Researcher: The target is a peptidase M24 domain-containing protein from Rhizobium sp. Root483D2: MRNVQNLTGVWEYISVGENPWTKGGIIAHGDLIKVDVGCLMSGYTSDTGRTFVCGTPSTLQASLFAALQTAYDAGLPLLKPGIAMSEVHRVTTEAMGKAGFPGYTRGHFGHGLGAGLGSEEWPFLSRQSDVIIEPGMVLAFETPWYVDGAGGMIIENQLLITADGHEIMNRLPSGLVSL

The starting binder is a 94-residue minibinder: RRTFSLKIQIRRTSSRPIVRAVAEALEEVEDRVGDDDVVYIDLDIFEGTRQRSRLFRVPRDATAEDIEDLADRIPDDLTDDEIFAALATLLGPL

Structure prediction before any mutation:
């Protein structure tokens, strides 16, 4: 089972429950709900990922999301002018390892957002990227994670790079939200 | 110049279906890829809490058929790293 990027300019990836590979479904108590949605409007891309739980998360779900949040919070401050995109990747990867999950590695933790046709554009927050972050860039920073028996989860924000940092363009809280 | 990023997030199965998923993703877009366009493949393999991934650049002359043929040639019991290495015989680094 797989997700392939939708190149038509609208996507929605919704995972419900302990089997994160199902699309949608009936929400039951204890289920994680992972939502990753975006669209093009007048040629501009939006991209947002959030995780909810119906009721109280299990100990496993809470532990996994806490590790994901820790890694996300470690990488996020580096999304500012002058930082190489490979450095964001390195720090985020190391933080997942320190949180107890060295087996969680990604090709990238984010990408460009622009007026193109696809949701993901070069440059990438990847191990090999020499790109230096500059003011005015619009980047997605994301950590998807699919774990059988726990569910799907993600933290993803759209960031505008400012002169001395970044502005998170999304309004919803990015932590694990109980419904 | 456009960029196509093919994000493939897949549960760990045997090896051939994973490589075929890469071929299928490329097949969906290759008729739309022009001479100046760039194609990336972001392959994420999930098993338990593990996630292993690799980002590839698709060379101009690599095709979905080449990757399908690769899937037919490989053993079905490769490790994640061996799957990445097999794909790297056809696909480039960034």
């Amino acid at each position: 089972m797989r997700n392939v990027q939708n190149l038509t300019g609208v996507w929605e990836y919704i995972s419900v429950g302990e089997n994160p590979w199902t699309k949608g479904g009936i929400i039951a108590h204890g289920d994680l709900i992972k939502v990753d949605v975006g669209c093009l409007m007048s040629g501009y891309t939006s991209d947002t990922g959030r995780t909810f739980v119906c009721g109280t998360p299990s100990t496993l779900q809470a532990s996994l999301f806490a590790a994901l949040q820790t890694a996300y919070d470690a990488g996020l401050p580096l999304l500012k002018p002058g930082i190489a995109m490979s450095e964001v990747h390195r720090v985020t990867t190391e933080a997942m390892g320190k949180a107890g999950f060295p087996g969680y590695t990604r090709g990238h933790f984010g990408h460009g957002l622009g007026a193109g046709l696809g949701s993901e554009e070069w440059p990438f927050l990847s191990r090999q990227s020499d790109v230096i972050i500059e003011p005015g860039m619009v980047l997605a920073f994301e950590t998807p994670w699919y774990v059988d028996g726990a569910g799907g989860m993600i933290i993803e924000n759209q960031l505008l790079i400012t002169a001395d940092g970044h502005e998170i363009m999304n309004r919803l809280p990015s932590g694990l939200v109980s419904l | 110049r456009r960029t196509f990023s093919l994000k493939i997030q897949i549960r760990r199965t045997s090896s051939r279906p994973i490589v075929r998923a890469v071929a299928e993703a490329l097949e969906e877009v290759e008729d739309r890829v022009g001479d100046d366009d760039v194609v990336y493949i972001d392959l994420d393999i999930f098993e338990g809490t593990r996630q292993r991934s690799r980002l590839f650049r698709v060379p101009r002359d690599a095709t979905a058929e080449d990757i399908e043929d690769l899937a037919d040639r490989i053993p079905d019991d490769l490790t994640d790293d061996e799957i990445f290495a097999a794909l790297a015989t056809l696909l480039g680094p960034l």

Where does it sit?

Modeller: Three binder strands lie against a site made mostly of target loops, plus the target's strand from P144 to V147. All structures and outcomes here are computed, with no measurement behind them.

Researcher: The first step is E24Q/R50P. Helical E24 has no steady target contact, and R50, in strand 3, grazes target G103. Verdict?

Modeller: Predicted to be detrimental. P50 rests on G103 and Q24 stays clear, while binder R11 loses target N19 and W21. Proline may distort the strand, though neither replacement is tested alone.

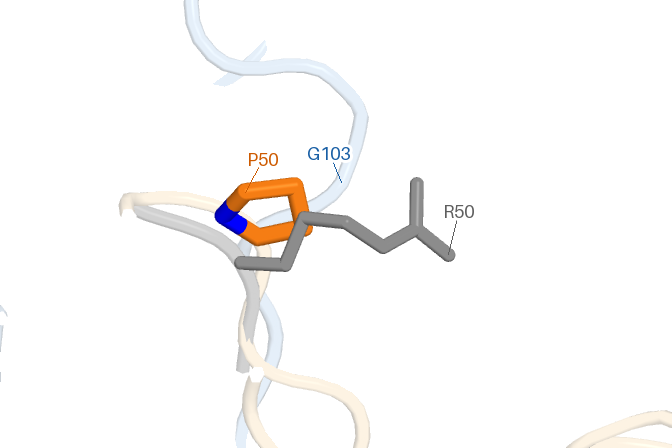
R50P near target G103, with the old side chain gray, the new one orange and target residues blue. These views use one predicted model apiece and draw its polar contacts as dashes; the description keeps to bonds found in a majority of the models.

Researcher: Binder L55, in strand 3, lies against target G107, H108 and F124. Does L55A make the binder stickier?

Modeller: No, less sticky in the prediction. Alanine keeps only G107, probably being too short to cover the rings of H108 and F124.

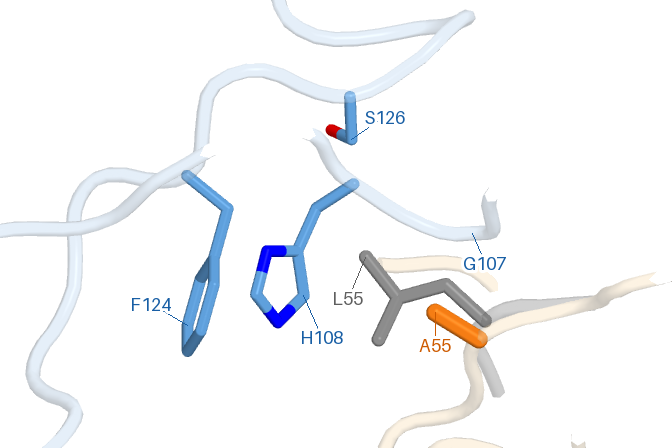
L55A with target G107, H108 and F124.

Researcher: On the same strand, S53 hydrogen-bonds to the target backbone at T105 and G107 and touches R106. How is binding affected by S53D?

Modeller: Negatively, as modelled. Aspartate keeps G107 and R106 but loses the T105 bond. Unlike serine's hydroxyl, a carboxylate cannot donate a hydrogen bond, which may outweigh any attraction to R106.

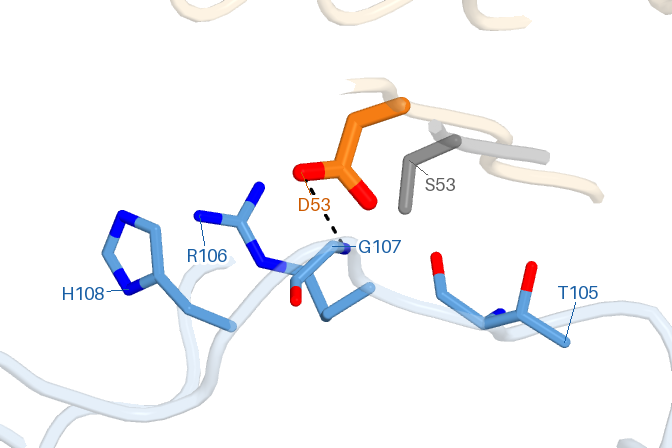
S53D with target T105, R106 and G107.

Researcher: Binder I10, in strand 1, only brushes target M1 and W21. Does I10V weaken or strengthen the association?

Modeller: It is predicted to do neither. Valine brushes the same residues, so the missing methyl group probably contributed little.

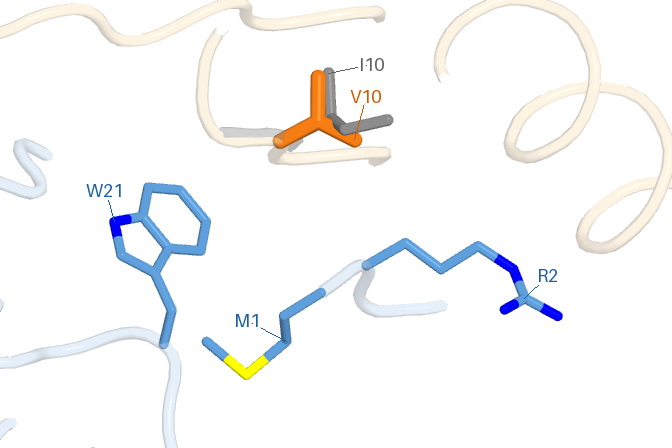
I10V with target M1 and W21.

Researcher: Nearby I8 just reaches target N3. Can you tell me whether I8Y improves or worsens binding?

Modeller: Neither; the prediction looks neutral. Tyrosine settles against N3, but a ring on that small polar residue apparently adds little.

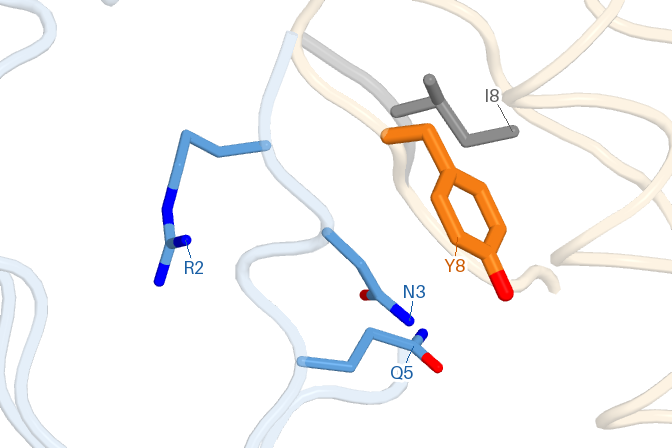
I8Y with target R2, N3 and Q5.

Researcher: Binder S5, also in strand 1, touches and hydrogen-bonds to target E120. Verdict on S5A?

Modeller: Neutral, by prediction. Alanine keeps the contact without the hydrogen bond, suggesting that bond is dispensable.

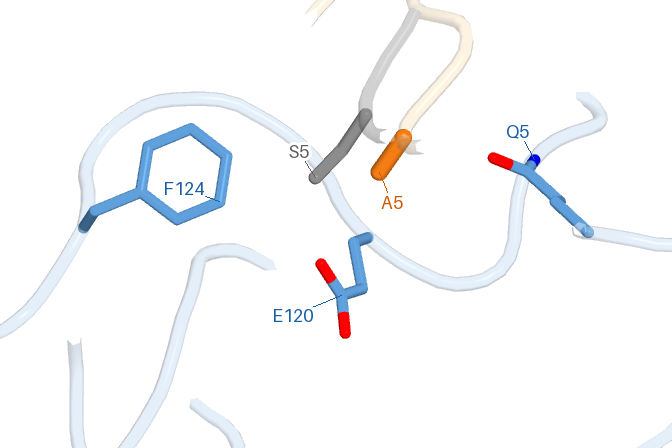
S5A with target E120 and F124.

Researcher: Next is F46H/L55K. F46, in strand 2, meets target W21, W145 and Y146, while L55 covers G107, H108 and F124. Is this stickier?

Modeller: No, it is expected to be less sticky. H46 retains only W21. K55 loses G107, keeps H108 and F124, and forms a salt bridge with target E120. Putting polar groups against aromatic surfaces may cost more than the bridge returns, but either replacement could be responsible.

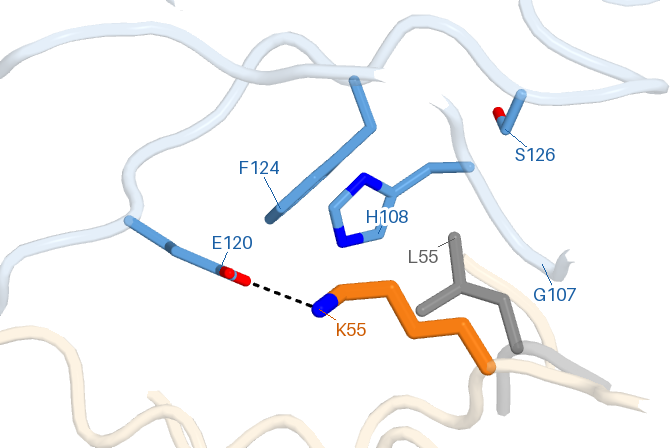
L55K with target H108, E120 and F124.

Researcher: Back to I10, at the fringe of target M1 and W21. What does I10H do to binding?

Modeller: Nothing much, computationally. Histidine makes no steady target contact. With valine also tolerated, this position seems peripheral.

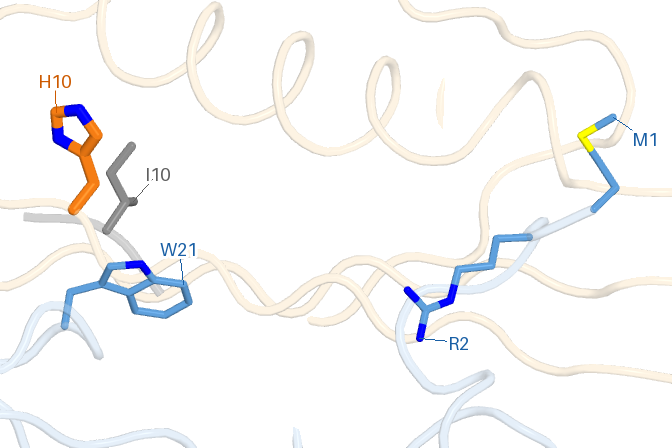
I10H with target M1 and W21.

Researcher: Binder R11, in strand 1, hydrogen-bonds to target N19, leans on W21 and forms a salt bridge with D148. Helical V29 touches target L7. Does R11H/V29W weaken or strengthen the association?

Modeller: It weakens it greatly in the prediction, leaving no reliable bound arrangement to inspect. Histidine may miss D148, or bulky tryptophan may disturb the helix's packing; the two cannot be separated.

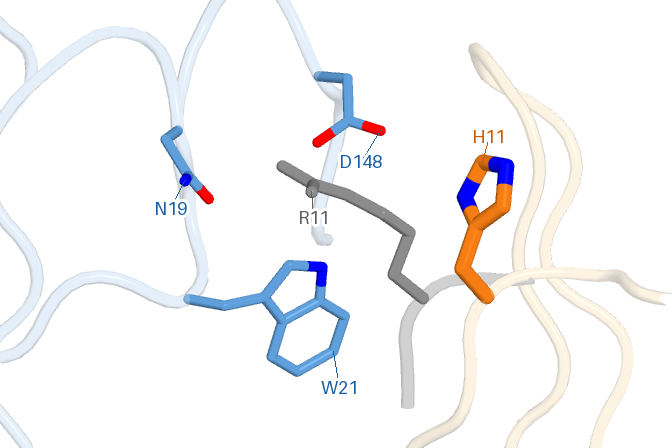
R11H with target N19, W21 and D148.

Researcher: Does R11E, changing only that partner of target N19, W21 and D148, improve or worsen binding?

Modeller: It worsens predicted binding. Glutamate still touches W21 but loses N19 and puts a negative charge near D148, probably turning attraction into repulsion.

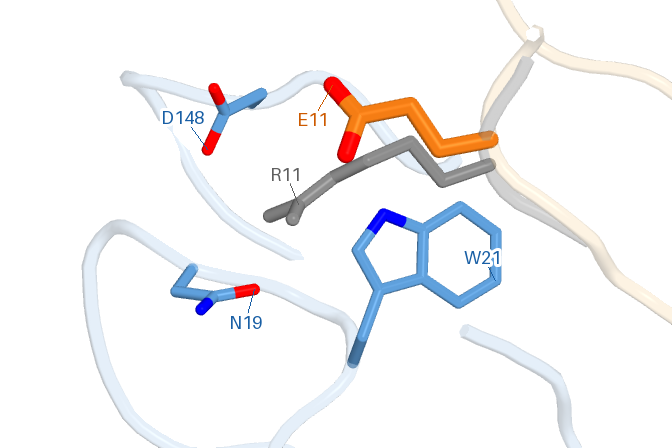
R11E with target N19, W21 and D148.

Researcher: Binder loop residue T49 rests on target F101 and bonds through its backbone to W145. R52, in strand 3, skims G103 and T105. Verdict on T49I/R52H?

Modeller: Neutral, as computed. Both new residues keep those contacts, and a backbone bond does not need threonine's hydroxyl.

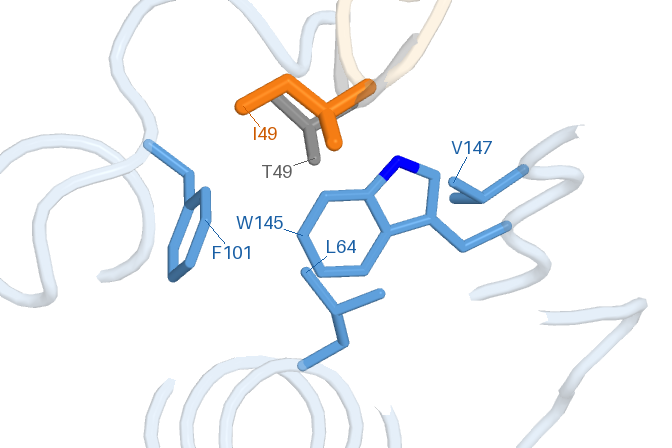
T49I with target F101 and W145.

Researcher: In strand 1, binder R2 grazes target L117, while Q9 pairs backbones with target N3 and touches and hydrogen-bonds to Y146. Is R2I/Q9D stickier?

Modeller: No, about equally sticky in the model. I2 lies against L117. D9 shifts its backbone pairing to the target's R2 and keeps Y146, whose hydroxyl could bond to either an amide or a carboxylate.

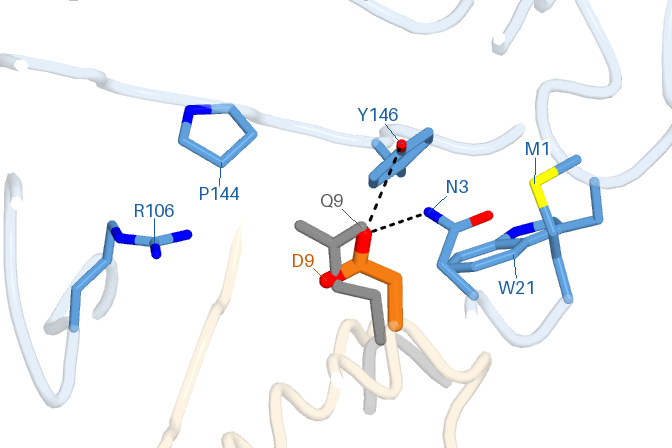
Q9D with target N3 and Y146.

Researcher: R50 makes only glancing contact with target G103. How does R50A affect binding?

Modeller: It doesn't, really, according to the prediction. Alanine sits on G103, so arginine seems unnecessary. That hints that the trouble with E24Q/R50P lay in proline or Q24.

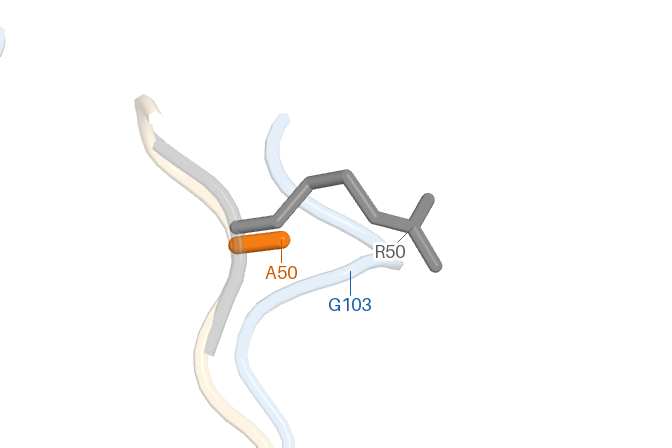
R50A with target G103.

Researcher: Returning to S5 and its hydrogen bond to target E120, does S5M weaken or strengthen the association?

Modeller: It strengthens the modelled association and becomes the parent, the first design to displace the start. Methionine gives up the bond but touches both E120 and target F124. Since alanine was neutral, the gain likely comes from a longer nonpolar chain reaching that ring.

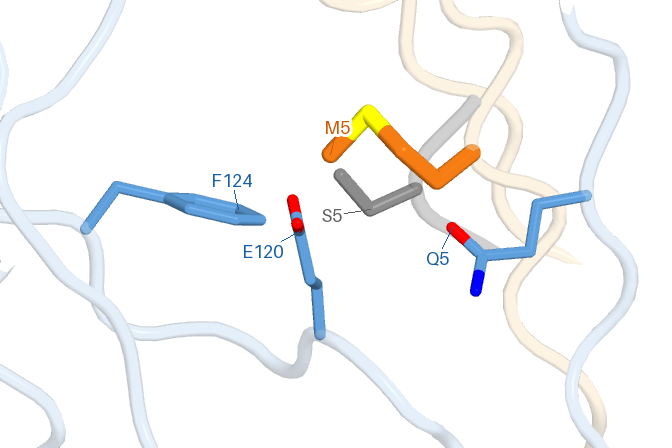
S5M with target E120 and F124.

Researcher: In this parent, R11 contacts target W21 and D148, and helical E28 has no steady target contact. Does R11K/E28L improve or worsen binding?

Modeller: Neither, the prediction says. Lysine loses W21 but keeps the D148 salt bridge, and L28 stays off the target. Set beside R11E, this suggests positive charge matters more than arginine itself.

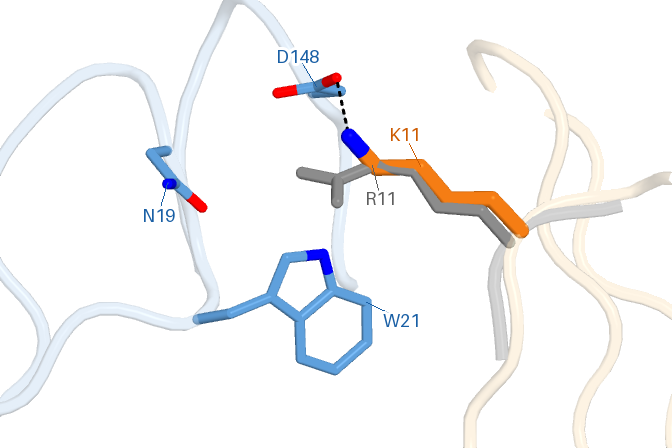
R11K with target W21 and D148.

Researcher: Helical A25 makes no lasting target contact, and the binder's terminal L94 pairs backbones with target Q128. Verdict on A25Y/L94F?

Modeller: Detrimental, in the prediction. F94 moves onto target W122 and F124 and loses the Q128 pairing, while Y25 stays away from the target. The lost anchor may matter, or tyrosine may crowd the binder's fold.

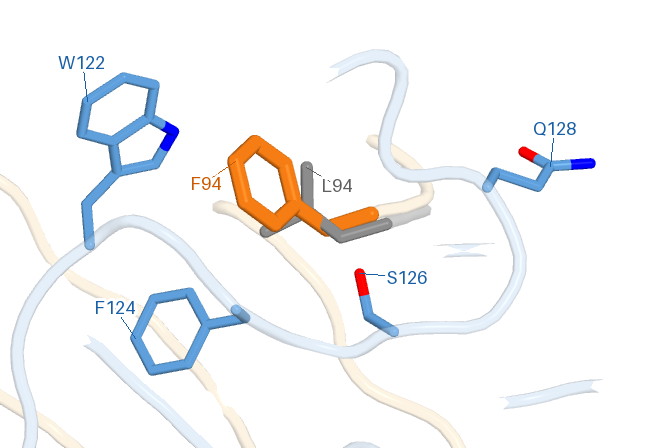
L94F with target W122, F124 and Q128.

Researcher: In the parent, I8 has no steady target contact, and F46 touches target W21 and Y146. Does I8V/F46V make it stickier?

Modeller: Yes, it is predicted to be stickier, and it becomes the parent. V8 brushes target M1, R2 and N3, and V46 keeps only W21. Binder Q9 gains a hydrogen bond to W21 and packing against Y146. Valine suits strands, and a smaller residue 46 may give Q9 room, but neither replacement can be credited alone.

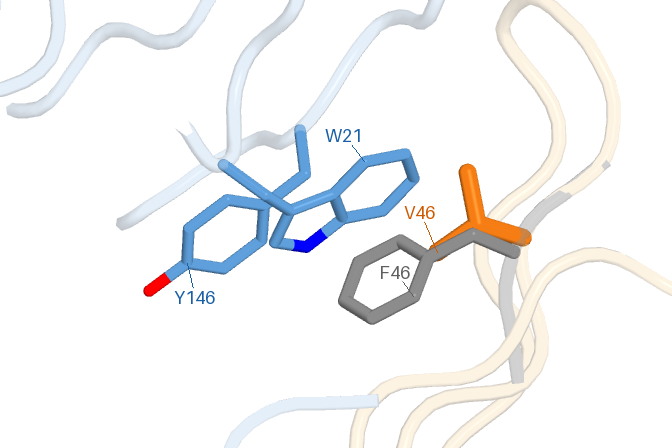
F46V with target W21 and Y146.

Researcher: S53 now bonds to target T105 through both its backbone and its side chain, and touches R106. How is binding affected by S53Y?

Modeller: Very negatively, as modelled. Tyrosine presses against target H89, T105, R106 and G107 but loses the T105 hydrogen bonds. Elsewhere, the bonds from binder T3 to E121, Q9 to W21 and L94 to S126 disappear. The ring probably forces the binder out of position, and both it and aspartate sacrifice serine's bonding to T105.

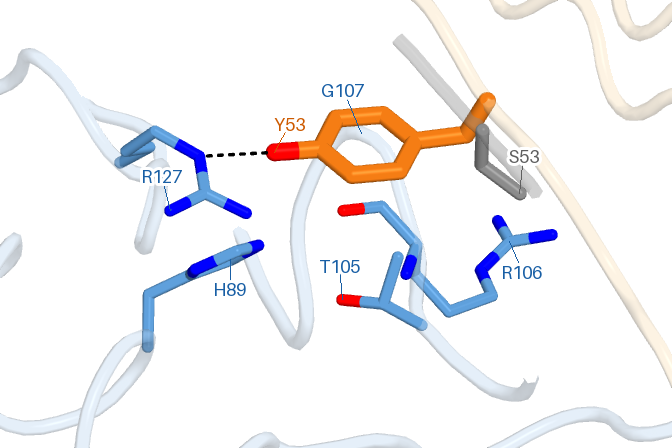
S53Y with target H89, T105, R106 and G107.

Researcher: Which design is best overall?

Modeller: The one carrying S5M/I8V/F46V, which is predicted to bind far better than the start, with a confidently modelled interface: RRTFMLKVQIRRTSSRPIVRAVAEALEEVEDRVGDDDVVYIDLDIVEGTRQRSRLFRVPRDATAEDIEDLADRIPDDLTDDEIFAALATLLGPL

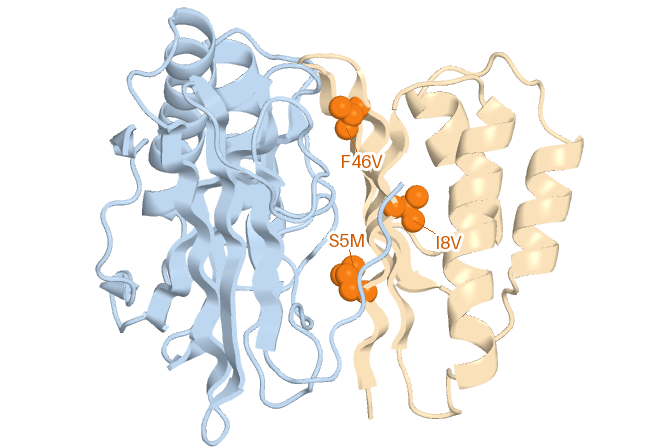
The final complex, with the target pale blue, the binder pale orange and side chains that differ from the start as orange spheres.

Researcher: So what does this target want from a binder?

Modeller: The predictions favor a strand fitted closely along the target's G103 to G107 loop, held by hydrogen bonds from binder Q51 and a small serine at 53. They favor sizeable nonpolar side chains around target F124, methionine at 5 and leucine at 55, and a positive charge at 11 facing D148. Valines at 8 and 46 do well together, with Q9 bonding to target W21 and Y146. Binder D42 and D44 pair with target R106, and K7 with E120, though no step tests them.

The predictions argue against bulk or negative charge at 53, an acid at 11 and shortening 55 to alanine. Position 10 looks tolerant, and 50 accepts alanine. Proline at 50, lysine at 55, histidine at 11 or 46, and aromatics at 25, 29 or 94 deserve caution, although each fared poorly only as part of a pair.